Side-chain variants of a minibinder against a DUF1330 protein

The starting design is an 88-residue minibinder that lays its second and third helices against a DUF1330 domain-containing protein from Pseudomonadota. All structures described here are computational predictions, and each effect is calculated at the modelled interface rather than measured.

Target sequence: MKGYWIAKYKKAEDAKKLGNYAEKALKAITDFGGKPLVRGGKYITLEGEEFIRTVIWEFKDYDTALTCYKSKNYQEAWSIAKNTVVRDLMIVEGI

Starting design: MTTKERAKAAIRALRDQGQREYNSFVSSGSISKEDLDIQKLAFAIEFADDLMYFIDKSNSDNKVNRLLDSYRDLMEDVLEELRKKAAQ

This is the structural model for those sequences.
Amino acid sequence: MKGYWIAKYKKAEDAKKLGNYAEKALKAITDFGGKPLVRGGKYITLEGEEFIRTVIWEFKDYDTALTCYKSKNYQEAWSIAKNTVVRDLMIVEGI
Amino acid sequence: MTTKERAKAAIRALRDQGQREYNSFVSSGSISKEDLDIQKLAFAIEFADDLMYFIDKSNSDNKVNRLLDSYRDLMEDVLEELRKKAAQ
């Protein structure tokens, strides 16, 4: 069963810091075998709270995705942008 | 033009320039699509629409100007790095 990393961004106040995060996070996530399914792109909010960007990564399993999130390399990347961003992030197991 | 209108016009111009250079870097084969700076450029291009949407929701000219400035910095820095790589 795959693990899915689902991030929904509500606010981003510094595009440069978010871009620097994205570069380092790409390295950290792909080192854990993460594969991009969604990185922004066309969207429509049909119901519920609006957000400006969706990111979905697929990992081999739930535990690998969670370990990636907790990793030193990922957390160092996130520290670049975390104070300039509001996002919801979850990991969910697929079927 | 309002502050929002000027900022969005500038973001579109930067995004369009970034898209043109992305296409050139990739089609020429001078830089791999897997290169981290090319991926950062792809992010910057994709983020432009998200940023313009967020600007429309803002009611602070200072926030709008800071968003524009940070986007300009992101785009200019990544394009400079890629141009150096392509020249090697």
């Amino acid at each position: 069963m795959k693990g899915y990393w689902i991030a929904k961004y509500k606010k981003a106040e510094d595009a440069k810091k978010l871009g620097n995060y994205a570069e380092k996070a790409l390295k950290a996530i792909t080192d854990f075998g993460g594969k991009p399914l969604v990185r922004g792109g066309k969207y429509i909010t049909l119901e519920g709270e609006e957000f400006i960007r969706t990111v979905i990564w697929e990992f081999k399993d739930y535990d690998t995705a969670l370990t990636c999130y907790k990793s030193k390399n990922y957390q160092e990347a996130w520290s670049i942008a975390k104070n300039t961003v509001v996002r919801d992030l979850m990991i969910v197991e697929g079927i | 033009m309002t502050t929002k209108e000027r900022a969005k016009a500038a973001i579109r111009a930067l995004r369009d320039q970034g898209q043109r250079e992305y296409n050139s870097f990739v089609s020429s084969g001078s830089i791999s699509k897997e290169d981290l700076d090319i991926q950062k450029l792809a992010f910057a291009i994709e983020f432009a629409d998200d940023l313009m949407y967020f600007i429309d929701k803002s009611n602070s000219d200072n926030k709008v100007n800071r968003l524009l400035d940070s986007y300009r910095d992101l785009m200019e820095d990544v394009l400079e790095e890629l141009r150096k790589k392509a020249a090697q």

Binder helix 2 sets L36, D37, Q39, K40, F43 and F47 along the target's helical stretch from A15 to K27. Farther along, binder D50 pairs with target R53, while binder Y53 and F54 reach the target strands at I52 and K11. Helix 3 places L67, S70, Y71, L74 and D77 over target residues E13 to G19. Each variant carries substitutions in the binder and is compared with the baseline, the best design up to that point.

1. D37→L/D50→S is predicted to bind better than the start. Leucine removes a negative charge beside target E23, while serine trades a salt bridge with target R53 for a hydrogen bond to the backbone of target I52. Binder K63 also gains a salt bridge with target E13. Relief of repulsion may contribute, though the two effects cannot be separated. Both substitutions enter the baseline.

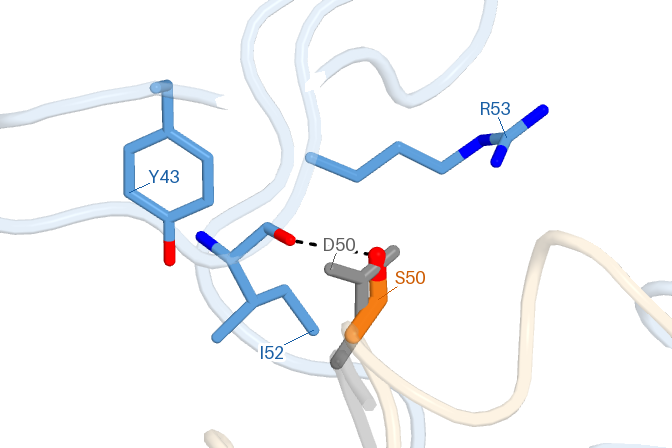
D50→S, with the old side chain in gray, the new one in orange, and target Y43, I52 and R53 in blue. Throughout, dashed lines are the polar contacts of just the one model drawn; the text follows the consensus of the predictions, so the two can differ.

2. For L67→M, the predicted effect is positive, and methionine is retained. Either side chain rests on E13 in a target loop, but new contacts appear between binder L51 and target E13 and between binder F54 and target K10. The flexible methionine may let its neighbours settle more closely.

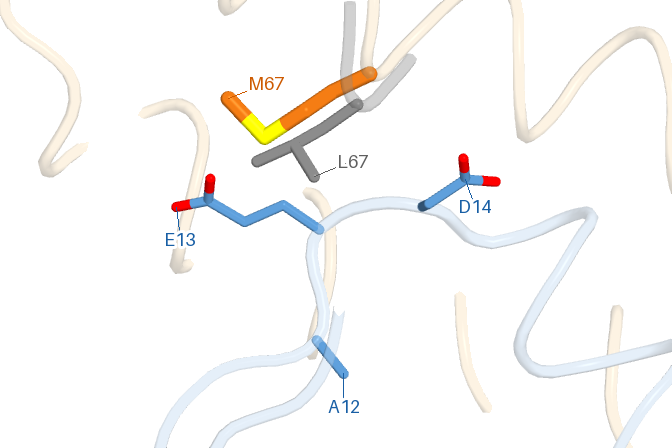
L67→M beside target A12, E13 and D14.

3. S30→A is predicted to be harmless but no improvement, so the baseline keeps serine. This binder loop position has no lasting contact with the target, with or without its hydroxyl.

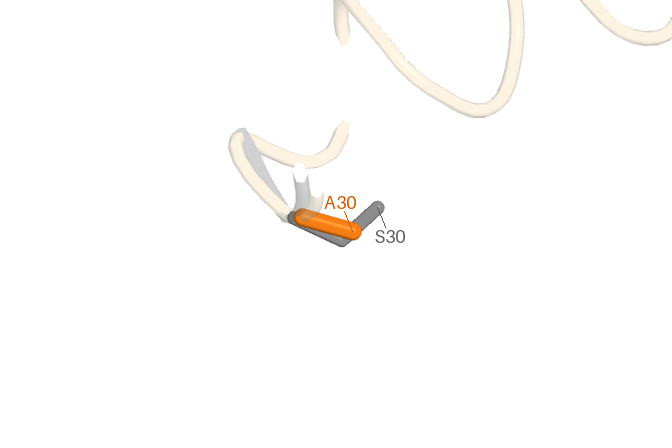
S30→A, with no target residue near enough to draw.

4. K40→Q/K63→E is inferior by the score. Glutamine keeps the hydrogen bond to target N20 and adds one to the backbone of target G19, but loses the salt bridge with target E23. On helix 3, glutamate turns attraction to target E13 into repulsion. Either lost charge pair could explain the decline.

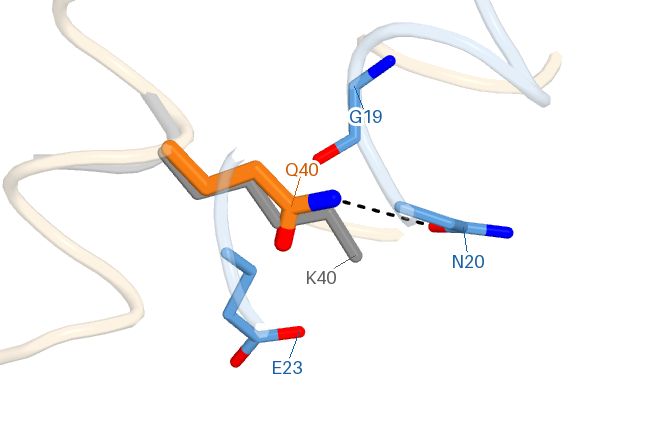
K40→Q with target G19, N20 and E23.

5. L74→Q is predicted to bind far worse. Glutamine still lies against target A15 and K16 but no longer meets G19, and binder Q39 loses a hydrogen bond to target R39. A polar amide appears to be a poor cover for this patch of the target helix, where alanine and glycine favor close nonpolar packing.

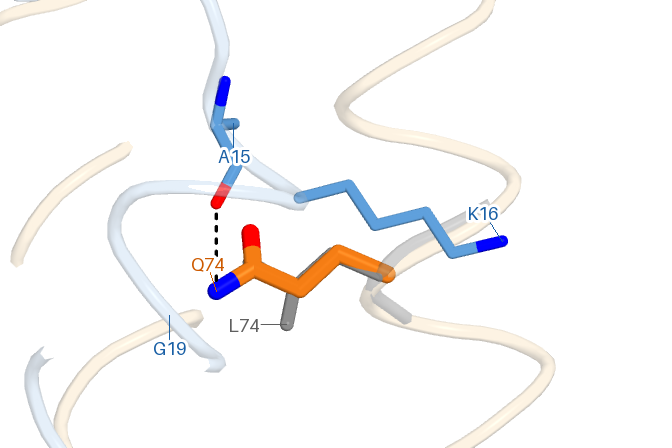
L74→Q facing target A15, K16 and G19.

6. L51→K/F54→Y is much less likely to bind, by the model. In the baseline, binder L51 touches target E13, and binder F54 spans target K10 to E13 and I52. The variant cannot be placed reliably on the target, so no contacts show whether the added charge or the added hydroxyl is responsible.

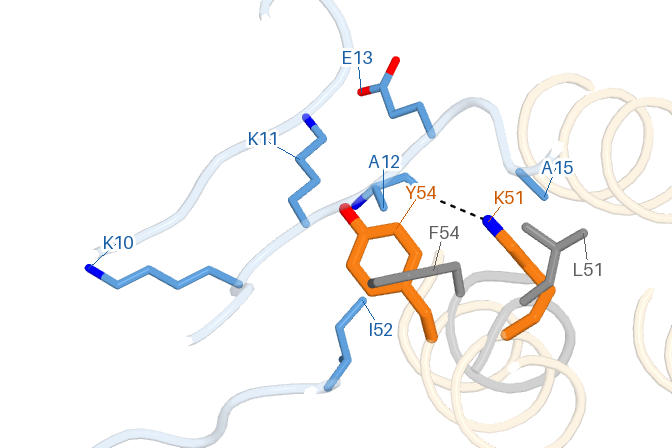
L51→K/F54→Y with target K10 to E13, A15 and I52.

7. The predicted effect of F54→L/L74→Q is negative. Binder L54 keeps target K11, A12 and I52 but releases K10 and E13. Binder Q74 again loses target G19, despite a new hydrogen bond to the backbone of target A15. The decline is milder than with L74→Q alone, suggesting that glutamine is the liability and that leucine at 54 partly offsets it.

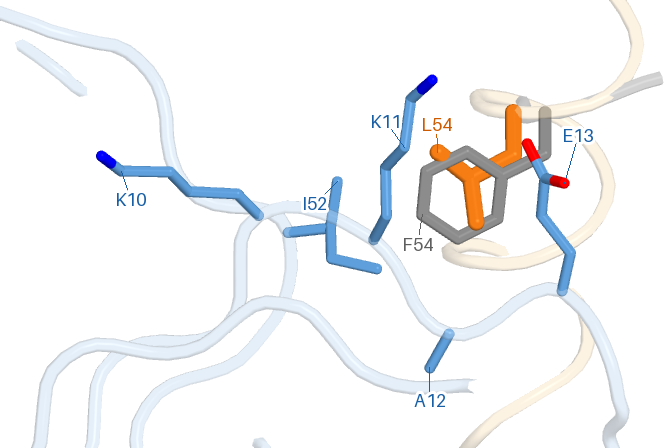
F54→L against target K10 to E13 and I52.

8. F43→D/L74→F is predicted to be harmful. Aspartate forms a salt bridge with target R39 but gives up the ring's packing against target L18, G19 and R53. The bulkier binder F74 loses target A15, and binder Q39 and K40 each lose a hydrogen bond. One new charge pair seems insufficient to repay these losses.

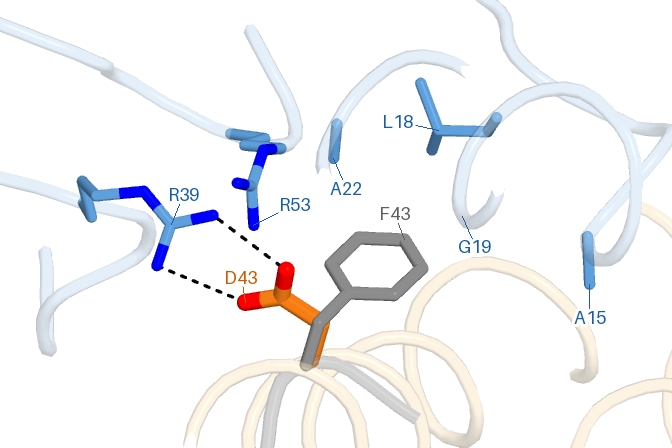
F43→D among target L18, G19, A22, R39 and R53.

9. L51→F/L74→I is far inferior by the score. Phenylalanine adds a contact with target A15, and isoleucine meets the same target residues as leucine did, so the direct contacts explain little. Binder F47 and F54 lose target A12 and E13, respectively, perhaps because extra bulk or altered branching disturbs the fit.

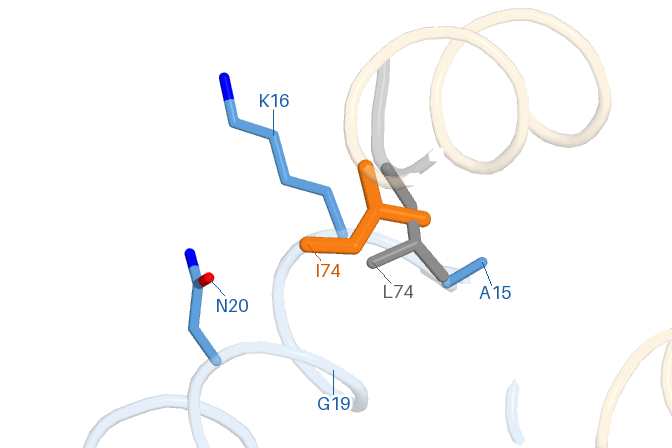
L74→I near target A15, K16, G19 and N20.

10. F43→I/S50→V leaves predicted binding about the same and is not carried forward. Isoleucine moves the packing of position 43 from target L18, G19 and R53 to target A22 and R39, while valine rests on target I52, which serine only grazes in the baseline. An aromatic ring at 43 thus appears dispensable, at least in this pairing.

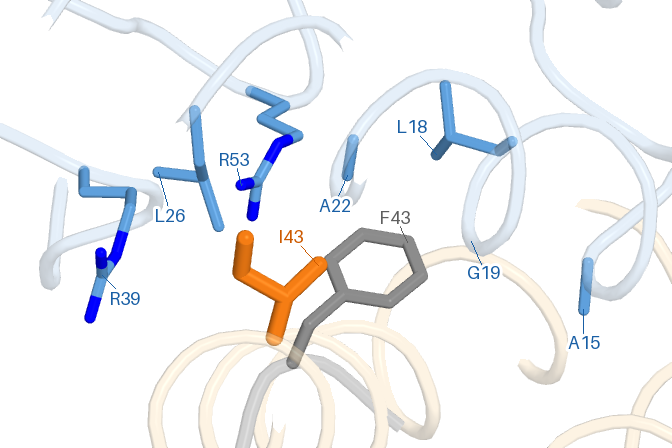
F43→I with target L18, G19, A22, L26, R39 and R53.

11. With M67→Y, the design is predicted to bind worse. Tyrosine still touches target E13, but binder L51 and F54 lose contact with that residue, and binder K63 loses its salt bridge to it. The rigid ring probably crowds a site that several side chains otherwise share.

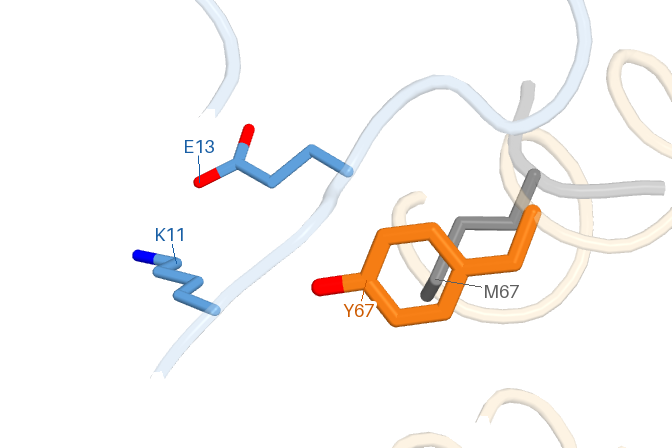
M67→Y beside target K11 and E13.

12. E46→S/M67→L has a negative predicted effect. Serine reduces a salt bridge with target R53 to a hydrogen bond and no longer reaches target G40. With leucine back at 67, the neighbouring contacts gained in variant 2 disappear. That reversal probably contributes, leaving the cost of serine uncertain.

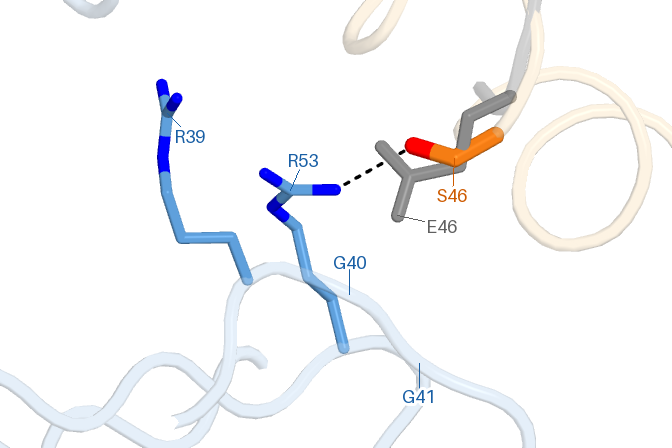
E46→S with target R39, G40, G41 and R53.

13. By the model, F43→Y/F47→I is less likely to bind. Tyrosine preserves the contacts of position 43 and adds target A22, whereas isoleucine keeps target A15 but loses A12 and L18. Reduced nonpolar coverage at 47 is a plausible cause, although neither substitution is tested alone.

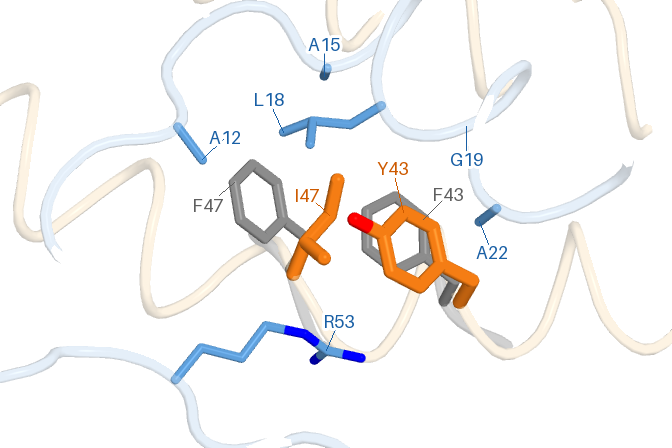
F43→Y/F47→I over target A12, A15, L18, G19, A22 and R53.

14. L51→Y/S70→D is predicted to be very harmful. Tyrosine gains a hydrogen bond to the backbone of target E13. Aspartate, however, loses serine's hydrogen bond to the backbone of target A15 and brings a negative charge next to target D14. This repulsion, together with a lost salt bridge between binder D77 and target K16, may explain the decline, as may the bulk at 51.

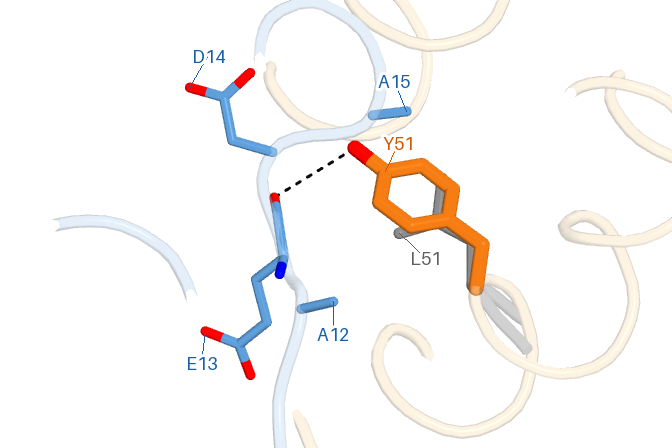
L51→Y alongside target A12 to A15.

15. The predicted effect of F47→D/L74→Y is strongly negative. In the baseline, binder F47 covers target A12, A15 and L18, and binder L74 covers target A15, K16 and G19. No dependable arrangement emerges for the variant, so a penalty for burying charge or bulk on this surface remains an inference.

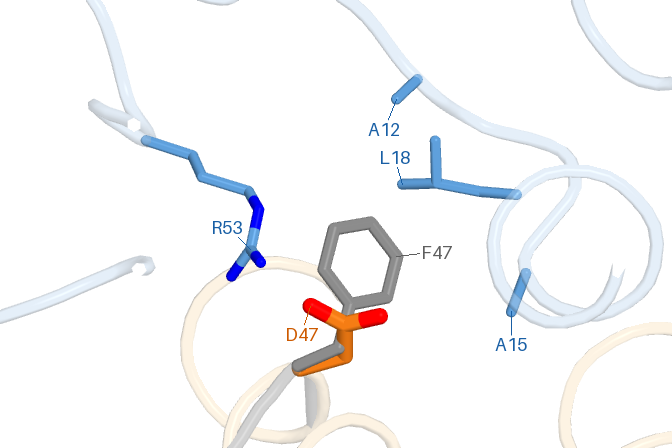
F47→D, with the variant laid onto the baseline's pose, near target A12, A15, L18 and R53.

16. F43→I/F54→L is superior by the score and becomes the baseline. Isoleucine lies against target A22, L26 and R39, and leucine against target K11, A12 and I52. Binder E46 gains a salt bridge with target R39, while binder K40 and F47 reach target G19 and R53, respectively. The smaller nonpolar side chains may seat helix 2 more snugly. Variant 7 hints that leucine helps, but the gain here belongs to the pair.

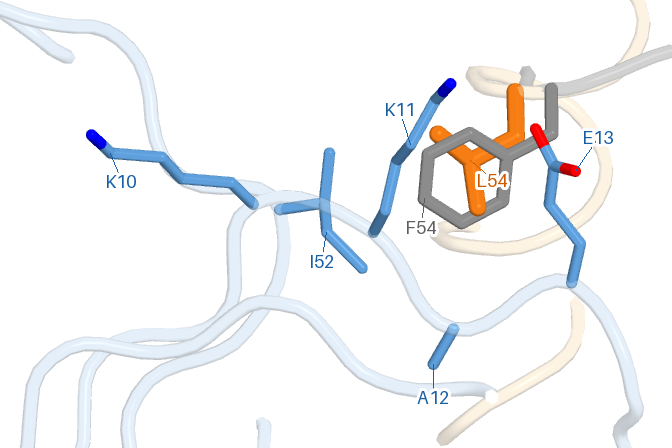
F54→L with target K10, K11, A12, E13 and I52.

17. A42→L/L54→Y is predicted to bind much worse. Binder position 42 only brushes target R39 in either form. Tyrosine gains a hydrogen bond to target E13 but loses target A12. Since variant 6 also carries it, the large polar ring may be ill suited to 54, though neither variant isolates it.

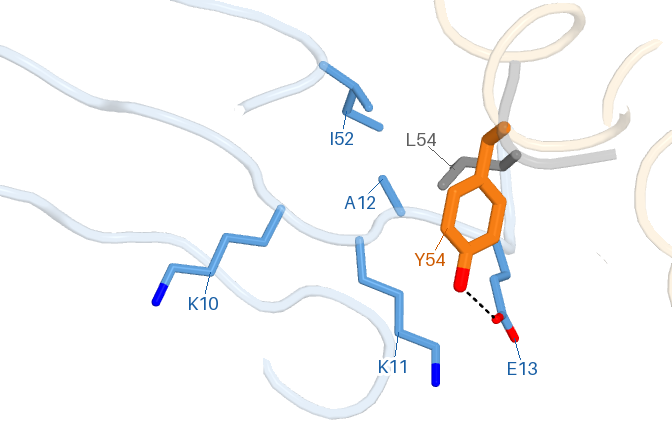
L54→Y facing target K10 to E13 and I52.

18. E46→F/A87→S is inferior to the baseline by the score. Phenylalanine settles on target G40 and G41, forfeiting salt bridges with target R39 and R53. Binder position 87 has no stable contact with the target, so the lost charge pairing is the likelier cause.

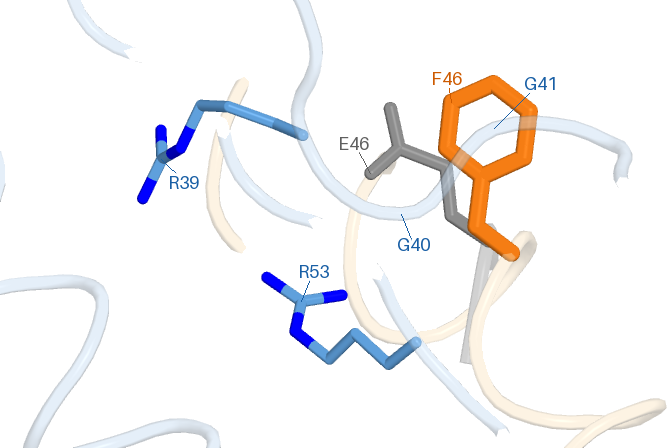
E46→F among target R39, G40, G41 and R53.

19. L51→K/M67→I makes binding far less likely, by the model. The binder adopts a different pose, in which isoleucine has left target E13 and lysine bonds to the backbone of target R39, instead of skimming target A12, E13 and A15 as leucine did. Both variants with lysine at 51 fail to keep the original placement, suggesting that charge is poorly tolerated there.

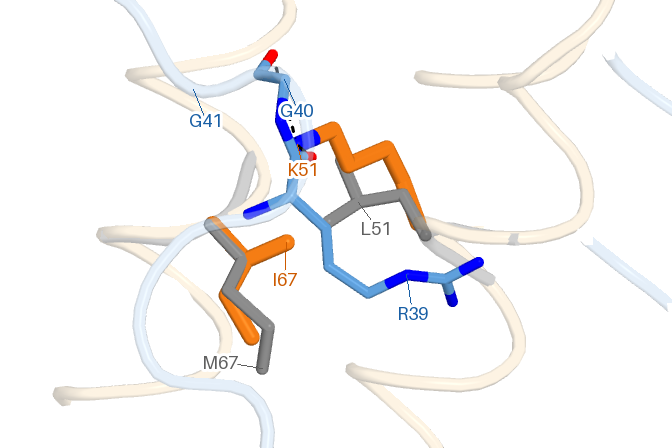
L51→K/M67→I, with the old binder laid onto the new pose, near target R39, G40 and G41.

The best design is variant 16, which carries D37→L/F43→I/D50→S/F54→L/L67→M. It is predicted to bind far better than the start, and its interface is modelled with confidence.

Final design: MTTKERAKAAIRALRDQGQREYNSFVSSGSISKEDLLIQKLAIAIEFADSLMYLIDKSNSDNKVNRMLDSYRDLMEDVLEELRKKAAQ

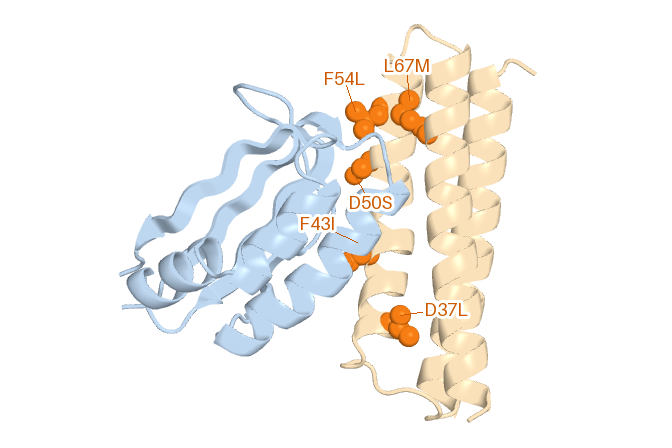
The final complex, with the target in pale blue, the binder in pale orange and the side chains that differ from the start as orange spheres.

Against this target, the predictions favor a nonpolar centre of carefully matched size. Binder F47 and L74 cover the target surface around A15, L18 and G19, flanked by the aliphatic pair I43 and L54. Near target E13, flexible methionine is preferred at binder position 67 over leucine or tyrosine. Small serines at binder positions 50 and 70 supply hydrogen bonds to the target backbone.

Around this centre, the favored charges complement the target: binder K40 and K63 meet target E23 and E13, binder E46 meets target R39 and R53, and binder D73 and D77 meet target K16. The clearest things to avoid are glutamine at binder position 74 and tyrosine at 67, each tested alone. Paired substitutions also argue against acidic side chains facing target E13, D14 or E23, aspartate at binder positions 43 or 47, loss of the charge at 46, lysine or an aromatic ring at 51, and tyrosine at 54.